The target is a Desulfovibrionaceae cytotoxic translational repressor from a toxin-antitoxin stability system: MTFSPKAKKQKTKLPARIAERLDALRIKIEATGPIQSNILHFGRLQGWPGETYHGHLNKGRPTYVVIWQVEKDSVQVVEVIYAGTHEKAPY

The starting binder is an antibody Fv: VH: EVQLVQSGAEVKKPGSSVKVSCKASGYTFRSSVISWVRQAPGQGLEWMGEILVFFGISYYAQKFQGRVTITADESTSTAYMELSSLRSEDTAVYYCAREIMEIDNLDYWGQGTLVTVSS VL: NFMLTQPHSVSESPGKTVTISCTRSSGSIGDVDVQWYQQRPGSAPTTVIYRNDERPSGVPDRFSGSIDSSSNSASLTISGLKTEDEADYYCQSASSDDEDLVFGGGTKLTVL

Backbone model:
Amino acid sequence: MTFSPKAKKQKTKLPARIAERLDALRIKIEATGPIQSNILHFGRLQGWPGETYHGHLNKGRPTYVVIWQVEKDSVQVVEVIYAGTHEKAPY
Amino acid sequence: EVQLVQSGAEVKKPGSSVKVSCKASGYTFRSSVISWVRQAPGQGLEWMGEILVFFGISYYAQKFQGRVTITADESTSTAYMELSSLRSEDTAVYYCAREIMEIDNLDYWGQGTLVTVSS
Amino acid sequence: NFMLTQPHSVSESPGKTVTISCTRSSGSIGDVDVQWYQQRPGSAPTTVIYRNDERPSGVPDRFSGSIDSSSNSASLTISGLKTEDEADYYCQSASSDDEDLVFGGGTKLTVL
């Protein structure tokens, strides 16, 4: 599982506890796949290309969210494409 | 129906450790937060720490940092709290309590576990 | 971290109204939701208010919660007091990252 260049930079700006949860989510996705129905506010983003999912990393203010996408090239790869506040999320 | 059932009362000597269990049923354990809260006789509620079960990440109140370990076993829907280097002032009722991550309250509590520390 | 300060005790007669305050020492009371718990002797606490002013199912509407940003405090108000309301009451909030829970010191309500 990878981070897009934008998401990689976004991760460096996350609060330490939020970055820790993002790393735990990455490990779970690598172990069990991109469908993580038990994360807070898990869902598939309609109108987005391919299999694009989102979830919340906390319930406080600000709320931090993550968007990840399954890539469709010759090898199925999961990529985090957003990690930041809900306010600035592209949805 | 949601239930949190804790292990039985314990009598411990100073310097030892105690591990209290909290078995959850009636809901999706993996999507919850389990907090541990203690209450010394005649005293108020004191938050010790929590585990975010989905993430497998625990946070501890600064007072207990280094003495408390909070874990969960998803296969048995059971949370554990272990407190080490026990002192007489650790004599208290220890509660586990559930918080669903979408709901900002401790909505279900275990029955409590009395831990008595005496020589 | 921060503290939540409550009066040690309050008392009032049946049928009257009581208000229990909960003052936050640092950070804004409005940034993280406040919960209120009732605890009767020998029992685990139960929620009477969550998310500042919401009641769980089964809690009478004579229990209400509010926030006052100017005093940086939350309040639990119990109207039409009944003898069964005699209990300890705790407010609870959390740190700014919404992970470390903090309880107030508790208030003993006596219904005379």
């Amino acid at each position: 599982m990878t981070f897009s260049p934008k998401a990689k930079k976004q991760k460096t700006k996350l609060p330490a506890r939020i970055a820790e949860r993002l790393d735990a989510l990455r490990i779970k996705i690598e172990a069990t796949g991109p469908i993580q129905s038990n994360i807070l506010h898990f869902g598939r983003l309609q109108g987005w290309p391919g299999e694009t999912y989102h979830g919340h990393l906390n319930k406080g203010r600000p709320t931090y969210v993550v968007i990840w996408q399954v890539e469709k090239d010759s090898v199925q790869v999961v990529e985090v494409i957003y990690a930041g506040t809900h306010e600035k999320a592209p949805y | 129906e949601v239930q949190l059932v804790q292990s039985g009362a314990e009598v411990k000597k100073p310097g030892s450790s105690v591990k209290v269990s909290c078995k959850a049923s009636g809901y999706t354990f993996r999507s919850s937060v389990i907090s541990w809260v203690r209450q010394a006789p005649g005293q108020g509620l004191e938050w010790m720490g929590e585990i975010l079960v989905f993430f497998g990440i625990s946070y501890y109140a600064q007072k207990f940092q280094g003495r408390v370990t909070i874990t969960a076993d998803e296969s048995t829907s059971t949370a554990y709290m272990e407190l080490s280097s026990l002192r007489s002032e650790d004599t208290a009722v220890y509660y586990c309590a559930r918080e669903i991550m979408e709901i900002d309250n401790l909505d279900y509590w275990g029955q409590g576990t009395l831990v008595t520390v005496s020589s | 971290n921060f503290m939540l300060t409550q009066p040690h005790s309050v008392s009032e007669s049946p049928g009257k109204t009581v208000t229990i305050s909960c003052t936050r020492s640092s950070g804004s009371i409005g940034d993280v939701d406040v919960q209120w718990y009732q605890q009767r002797p020998g029992s685990a606490p139960t929620t009477v208010i969550y998310r500042n002013d919401e009641r769980p199912s089964g809690v009478p509407d004579r229990f209400s919660g509010s926030i006052d940003s100017s005093s940086n405090s939350a309040s639990l108000t119990i109207s039409g007091l009944k003898t069964e309301d005699e209990a300890d009451y705790y407010c609870q909030s959390a740190s700014s990252d919404d992970e470390d829970l903090v309880f107030g010191g508790g208030t003993k309500l006596t219904v005379l």

The site combines a helical face (R17, E20, R21, A24, L25, K28), strand residue H56 and loops around Q36 to I39 and L57 to R61. Target residues have no prefix, while H: and L: mark the binder's heavy and light chains, each numbered sequentially. None of these binders has been made or assayed, so all structures and outcomes are predictions. Each candidate is compared with its parent, the best design so far.

## Candidate 1

H:L52 in CDR-H2 rests against R21, and H:E102 in CDR-H3 against L40. What happens with the aromatic pair H:L52Y and H:E102F?

The predicted effect is negative. No reliable pose emerges, so added bulk is only a possible cause, and neither mutation can be singled out.

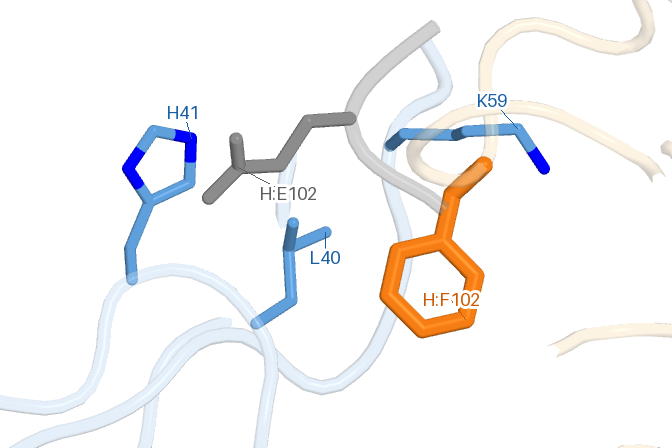
H:E102F is overlaid on the parent's pose near L40, H41 and K59, with the old side chain gray, the new one orange and the target's residues blue. The close-ups each come from a single predicted structure, whose polar contacts are dashed; the text counts only contacts that most of the models share.

## Candidate 2

H:F55 in CDR-H2 nestles among R21, A24, I39 and L57, while L:V32 in CDR-L1 has no stable contact. How do H:F55I and L:V32L fare together?

Computed binding goes down, and the binder's placement is uncertain. Isoleucine may fill this largely hydrophobic patch less well than a ring, though the light-chain mutation could contribute.

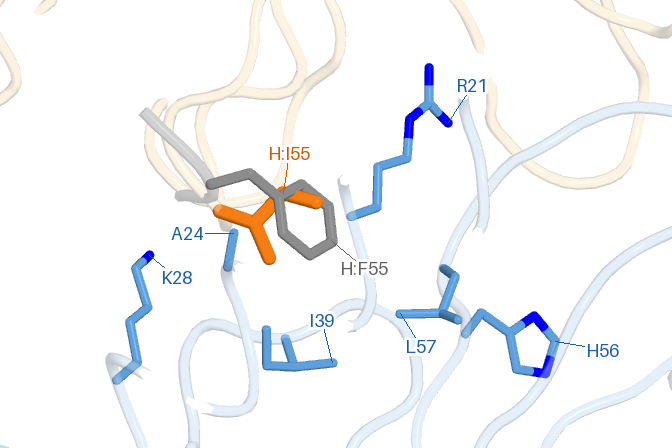
H:F55I is shown with R21, A24, I39 and L57.

## Candidate 3

Does L:V32N matter, given that the valine has no lasting contact with the target?

It does: the candidate is inferior by the score. It has no dependable pose, and the parent's contacts do not explain the loss.

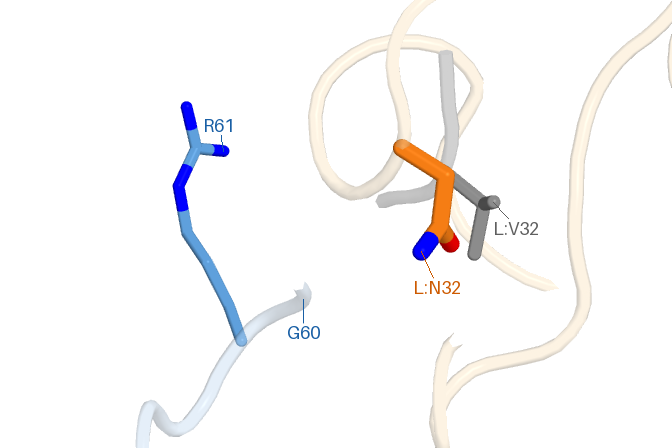
L:V32N is shown with G60 and R61.

## Candidate 4

H:I103 in CDR-H3 also lacks a consistent target partner. What follows from H:I103L, which moves a branch in the side chain?

The mutation is expected to reduce affinity. The bound arrangement is unresolved, and the contacts offer no reason.

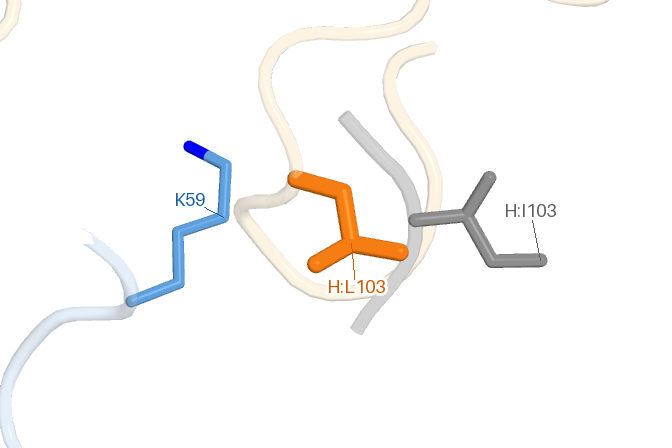
H:I103L appears with K59.

## Candidate 5

H:Y59 in CDR-H2 lies against R17 and R21 and hydrogen-bonds to R21. What does H:Y59D do beside these arginines?

The modelled interface deteriorates, leaving no trustworthy pose. Aspartate offers a complementary charge but is probably too short to replace the ring's packing and the hydroxyl's reach.

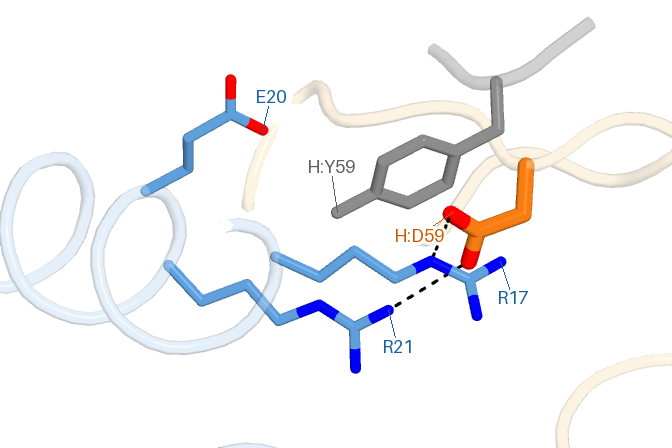
H:Y59D is drawn with R17, E20 and R21.

## Candidate 6

L:D100 in CDR-L3 forms a salt bridge with R17. How does the similarly shaped amide of L:D100N compare?

Computed binding drops. The new contacts are uncertain, but asparagine cannot form a salt bridge, which suggests that the charge matters here.

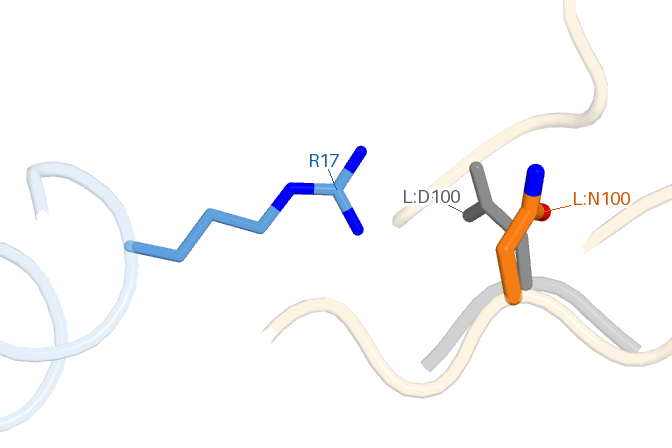
L:D100N is shown with R17.

## Candidate 7

In CDR-H2, H:F54 touches L25, K28, N38 and I39 and has a backbone hydrogen bond to K28, while H:I57 leans on E20 and R21. What comes of H:F54Y with H:I57N?

The pair is inferior by the score and cannot be placed reliably. Both mutations add polarity where nonpolar side chains meet the target, so either could be responsible.

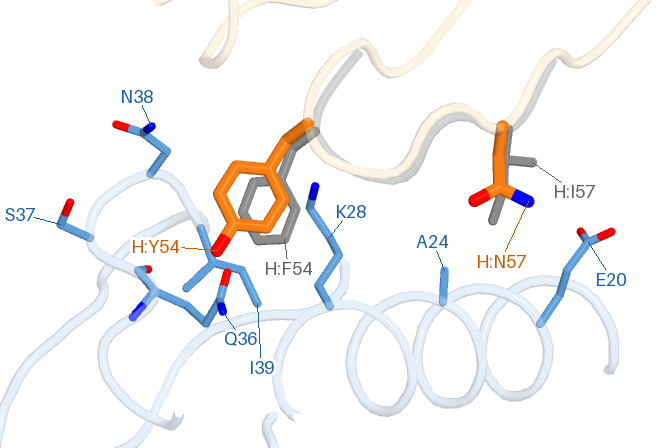
H:F54Y and H:I57N are overlaid on the parent's pose near E20, A24, K28, N38 and I39.

## Candidate 8

L:D97 in CDR-L3 only grazes R17. What is the effect of removing its charge with L:D97T?

The predicted effect is positive, and this candidate becomes the parent. Threonine makes no persistent target contact, so the gain has no evident explanation at the interface.

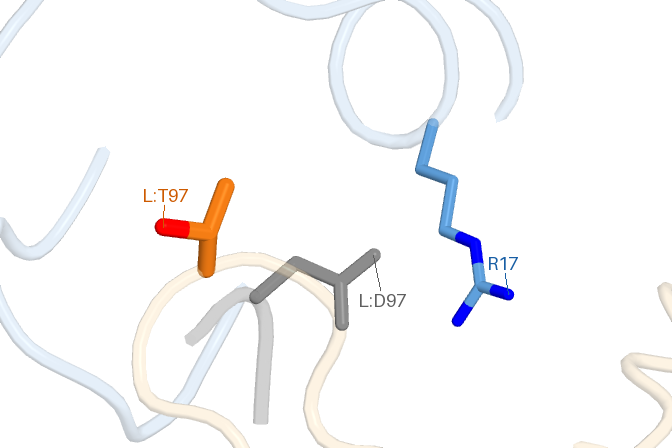
L:D97T appears with R17.

## Candidate 9

H:I57 sits against E20 and R21, and L:S96 in CDR-L3 brushes R61. What if H:I57V shrinks one while L:S96F enlarges the other?

Computed binding falls sharply, with no credible pose. Lost packing at H:57 and crowding at L:96 are both plausible, and the pair does not separate them.

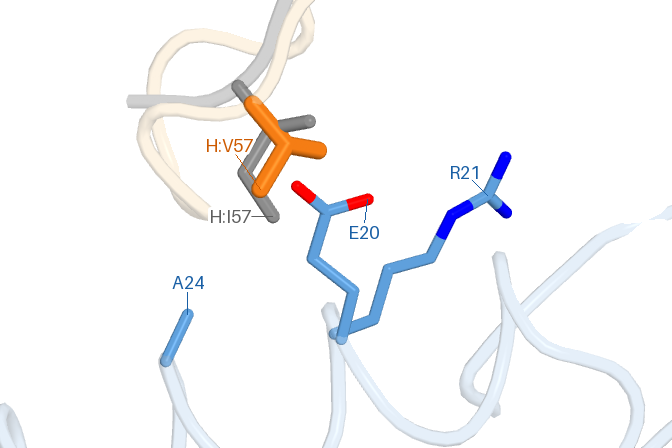
H:I57V is drawn with E20, R21 and A24.

## Candidate 10

L:S96 lies at the edge of R61, while L:E99 forms a salt bridge with R21 and hydrogen-bonds to the backbone of K59 and G60. How do L:S96R and L:E99D fare?

They are expected to reduce affinity greatly, and the geometry is unresolved. The shorter aspartate may miss its partners, or the new arginine may be repelled by R61.

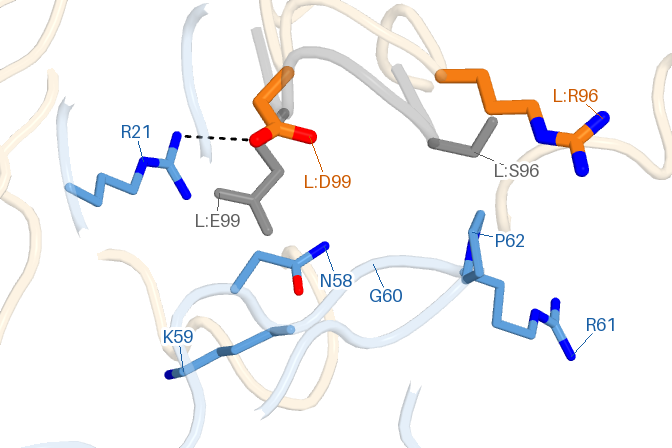
L:S96R and L:E99D are shown with R21, K59, G60 and R61.

## Candidate 11

What happens when H:I57F alone puts a ring where isoleucine meets E20 and R21?

The modelled interface deteriorates severely, and no convincing pose remains. Hydrophobicity alone seems insufficient here, and the ring may be too bulky against the helix.

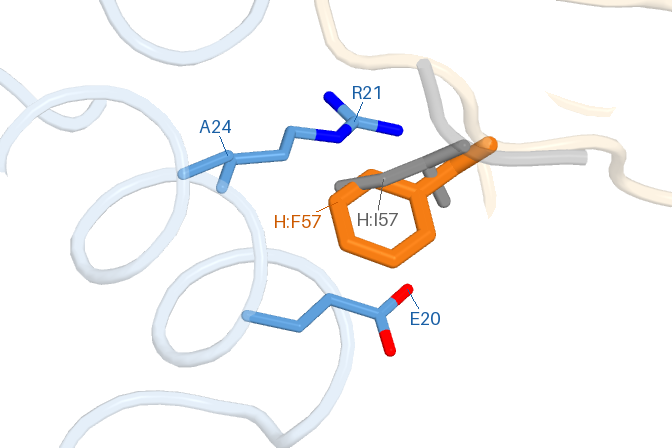
H:I57F appears with E20, R21 and A24.

## Candidate 12

H:V33 in CDR-H1 has no regular target contact, and H:M101 in CDR-H3 rests on L40. What results from H:V33T with H:M101F?

Computed binding goes up, and both mutations carry forward. H:T33 still has no regular partner, and H:F101 keeps the L40 contact. Elsewhere, H:F54 gains Q36 and H:E102 moves from L40 to H41. The binder may settle differently, but neither mutation can take sole credit.

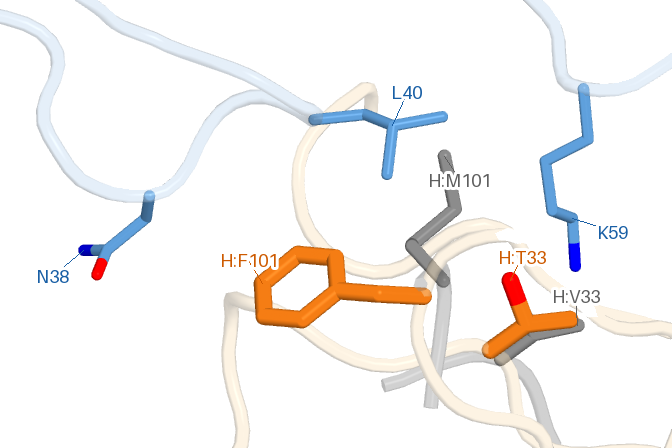
H:V33T and H:M101F are drawn with N38, L40 and K59.

## Candidate 13

H:R30 in CDR-H1 touches N38 and lies close to K28. How does H:R30S compare?

It is superior by the score and joins the parent. Serine hydrogen-bonds to N38, and neighboring H:S31 gains a hydrogen bond to the N38 backbone. The small polar side chain probably helps through these bonds and by ending the repulsion between arginine and K28.

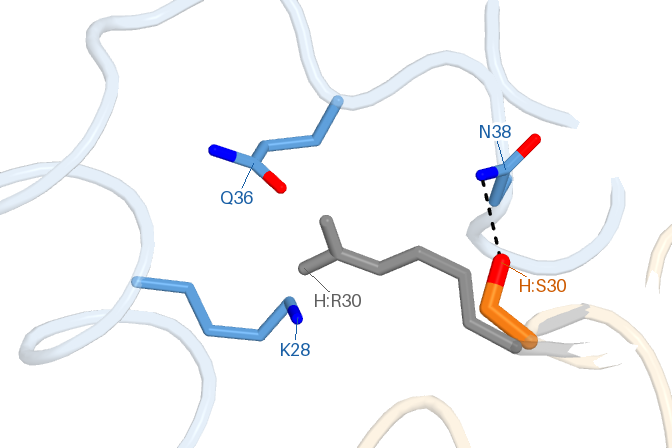
H:R30S is shown with K28, Q36 and N38.

## Candidate 14

H:F101 lies against L40. What does the smaller side chain of H:F101V do?

Computed binding is essentially unchanged, and the parent keeps phenylalanine. Valine also reaches L40, suggesting that this contact does not need a ring.

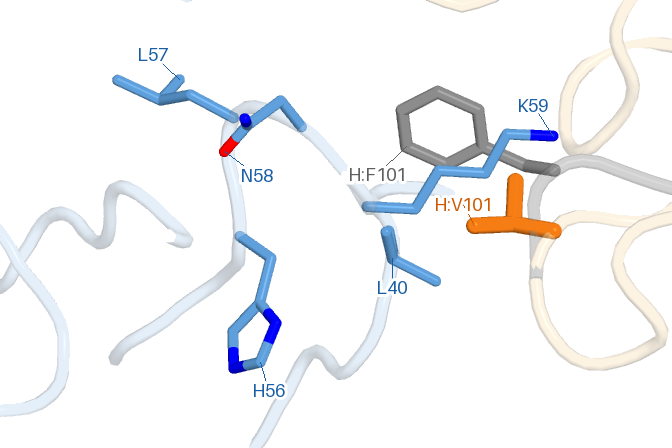
H:F101V appears with L40, H56, L57 and K59.

## Candidate 15

H:I57 contacts E20 and R21, and H:E99 in CDR-H3 forms a salt bridge with K59. What follows when H:I57N and H:E99Q make both amides?

The predicted effect is negative. Asparagine only skims E20, R21 and A24, while glutamine touches K59 without the salt bridge. Looser packing, lost charge pairing or both could account for the result.

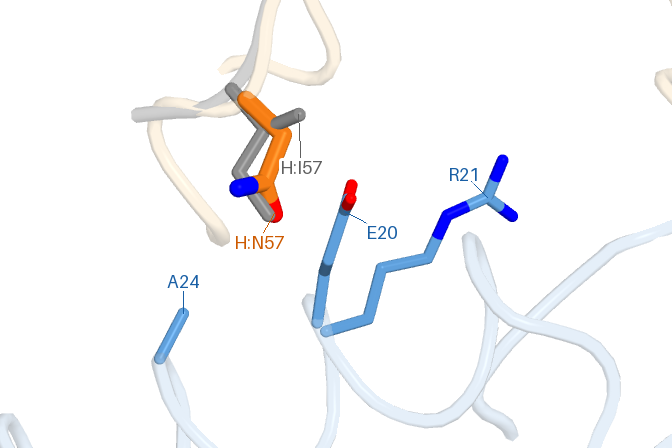
H:I57N is drawn with E20, R21 and A24.

## Candidate 16

H:D104 in CDR-H3 scarcely reaches K59, and L:V32 has no stable contact. How do H:D104W and L:V32N fare together?

The modelled interface improves, and both mutations are kept. Tryptophan lies against G60, L:N32 finds no lasting partner, and H:F101 loses its L40 contact. Glycine leaves the backbone accessible to a broad ring, which may explain the gain. L:V32N alone is unfavorable in an earlier parent, which also points toward tryptophan, although no candidate isolates H:D104W.

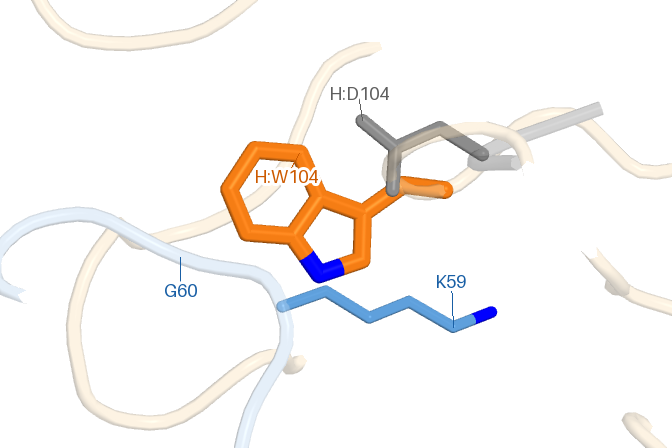
H:D104W is shown with K59 and G60.

## What the predictions favor

Candidate 16 is the best overall, and far superior to the start by the score. It carries H:R30S, H:V33T, H:M101F, H:D104W, L:V32N and L:D97T, and its interface is modelled with confidence.

Its sequence is: VH: EVQLVQSGAEVKKPGSSVKVSCKASGYTFSSSTISWVRQAPGQGLEWMGEILVFFGISYYAQKFQGRVTITADESTSTAYMELSSLRSEDTAVYYCAREIFEIWNLDYWGQGTLVTVSS VL: NFMLTQPHSVSESPGKTVTISCTRSSGSIGDNDVQWYQQRPGSAPTTVIYRNDERPSGVPDRFSGSIDSSSNSASLTISGLKTEDEADYYCQSASSTDEDLVFGGGTKLTVL

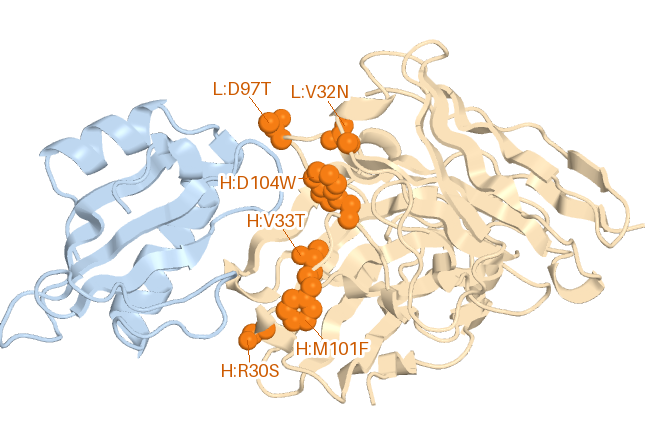
The whole complex shows the target in pale blue and the binder in pale orange, with side chains that differ from the start as orange spheres.

The predictions favor a hydrophobic CDR-H2 core, with H:F54 and H:F55 between the helix and loops, and H:L52, H:I57 and H:Y59 around R21. Every candidate that replaces H:I57 ranks lower, though only phenylalanine is tried alone.

Around that core, the models favor acids that pair with the target's basic residues: L:D100 with R17, L:E99 with R21, H:E99 with K59 and, in the final complex, framework H:E74 with K28. L:D98 adds packing and a backbone hydrogen bond at R17. Small polar residues at H:30 and H:31 suit N38, tryptophan at H:104 appears to suit G60, and H:101 accepts phenylalanine or valine.

The predictions argue against positive charge near K28, neutralizing the salt-bridging acids, and changing the size or polarity of the CDR-H2 core. An acid that merely sits near a basic residue, as at L:97 or H:104, need not be kept.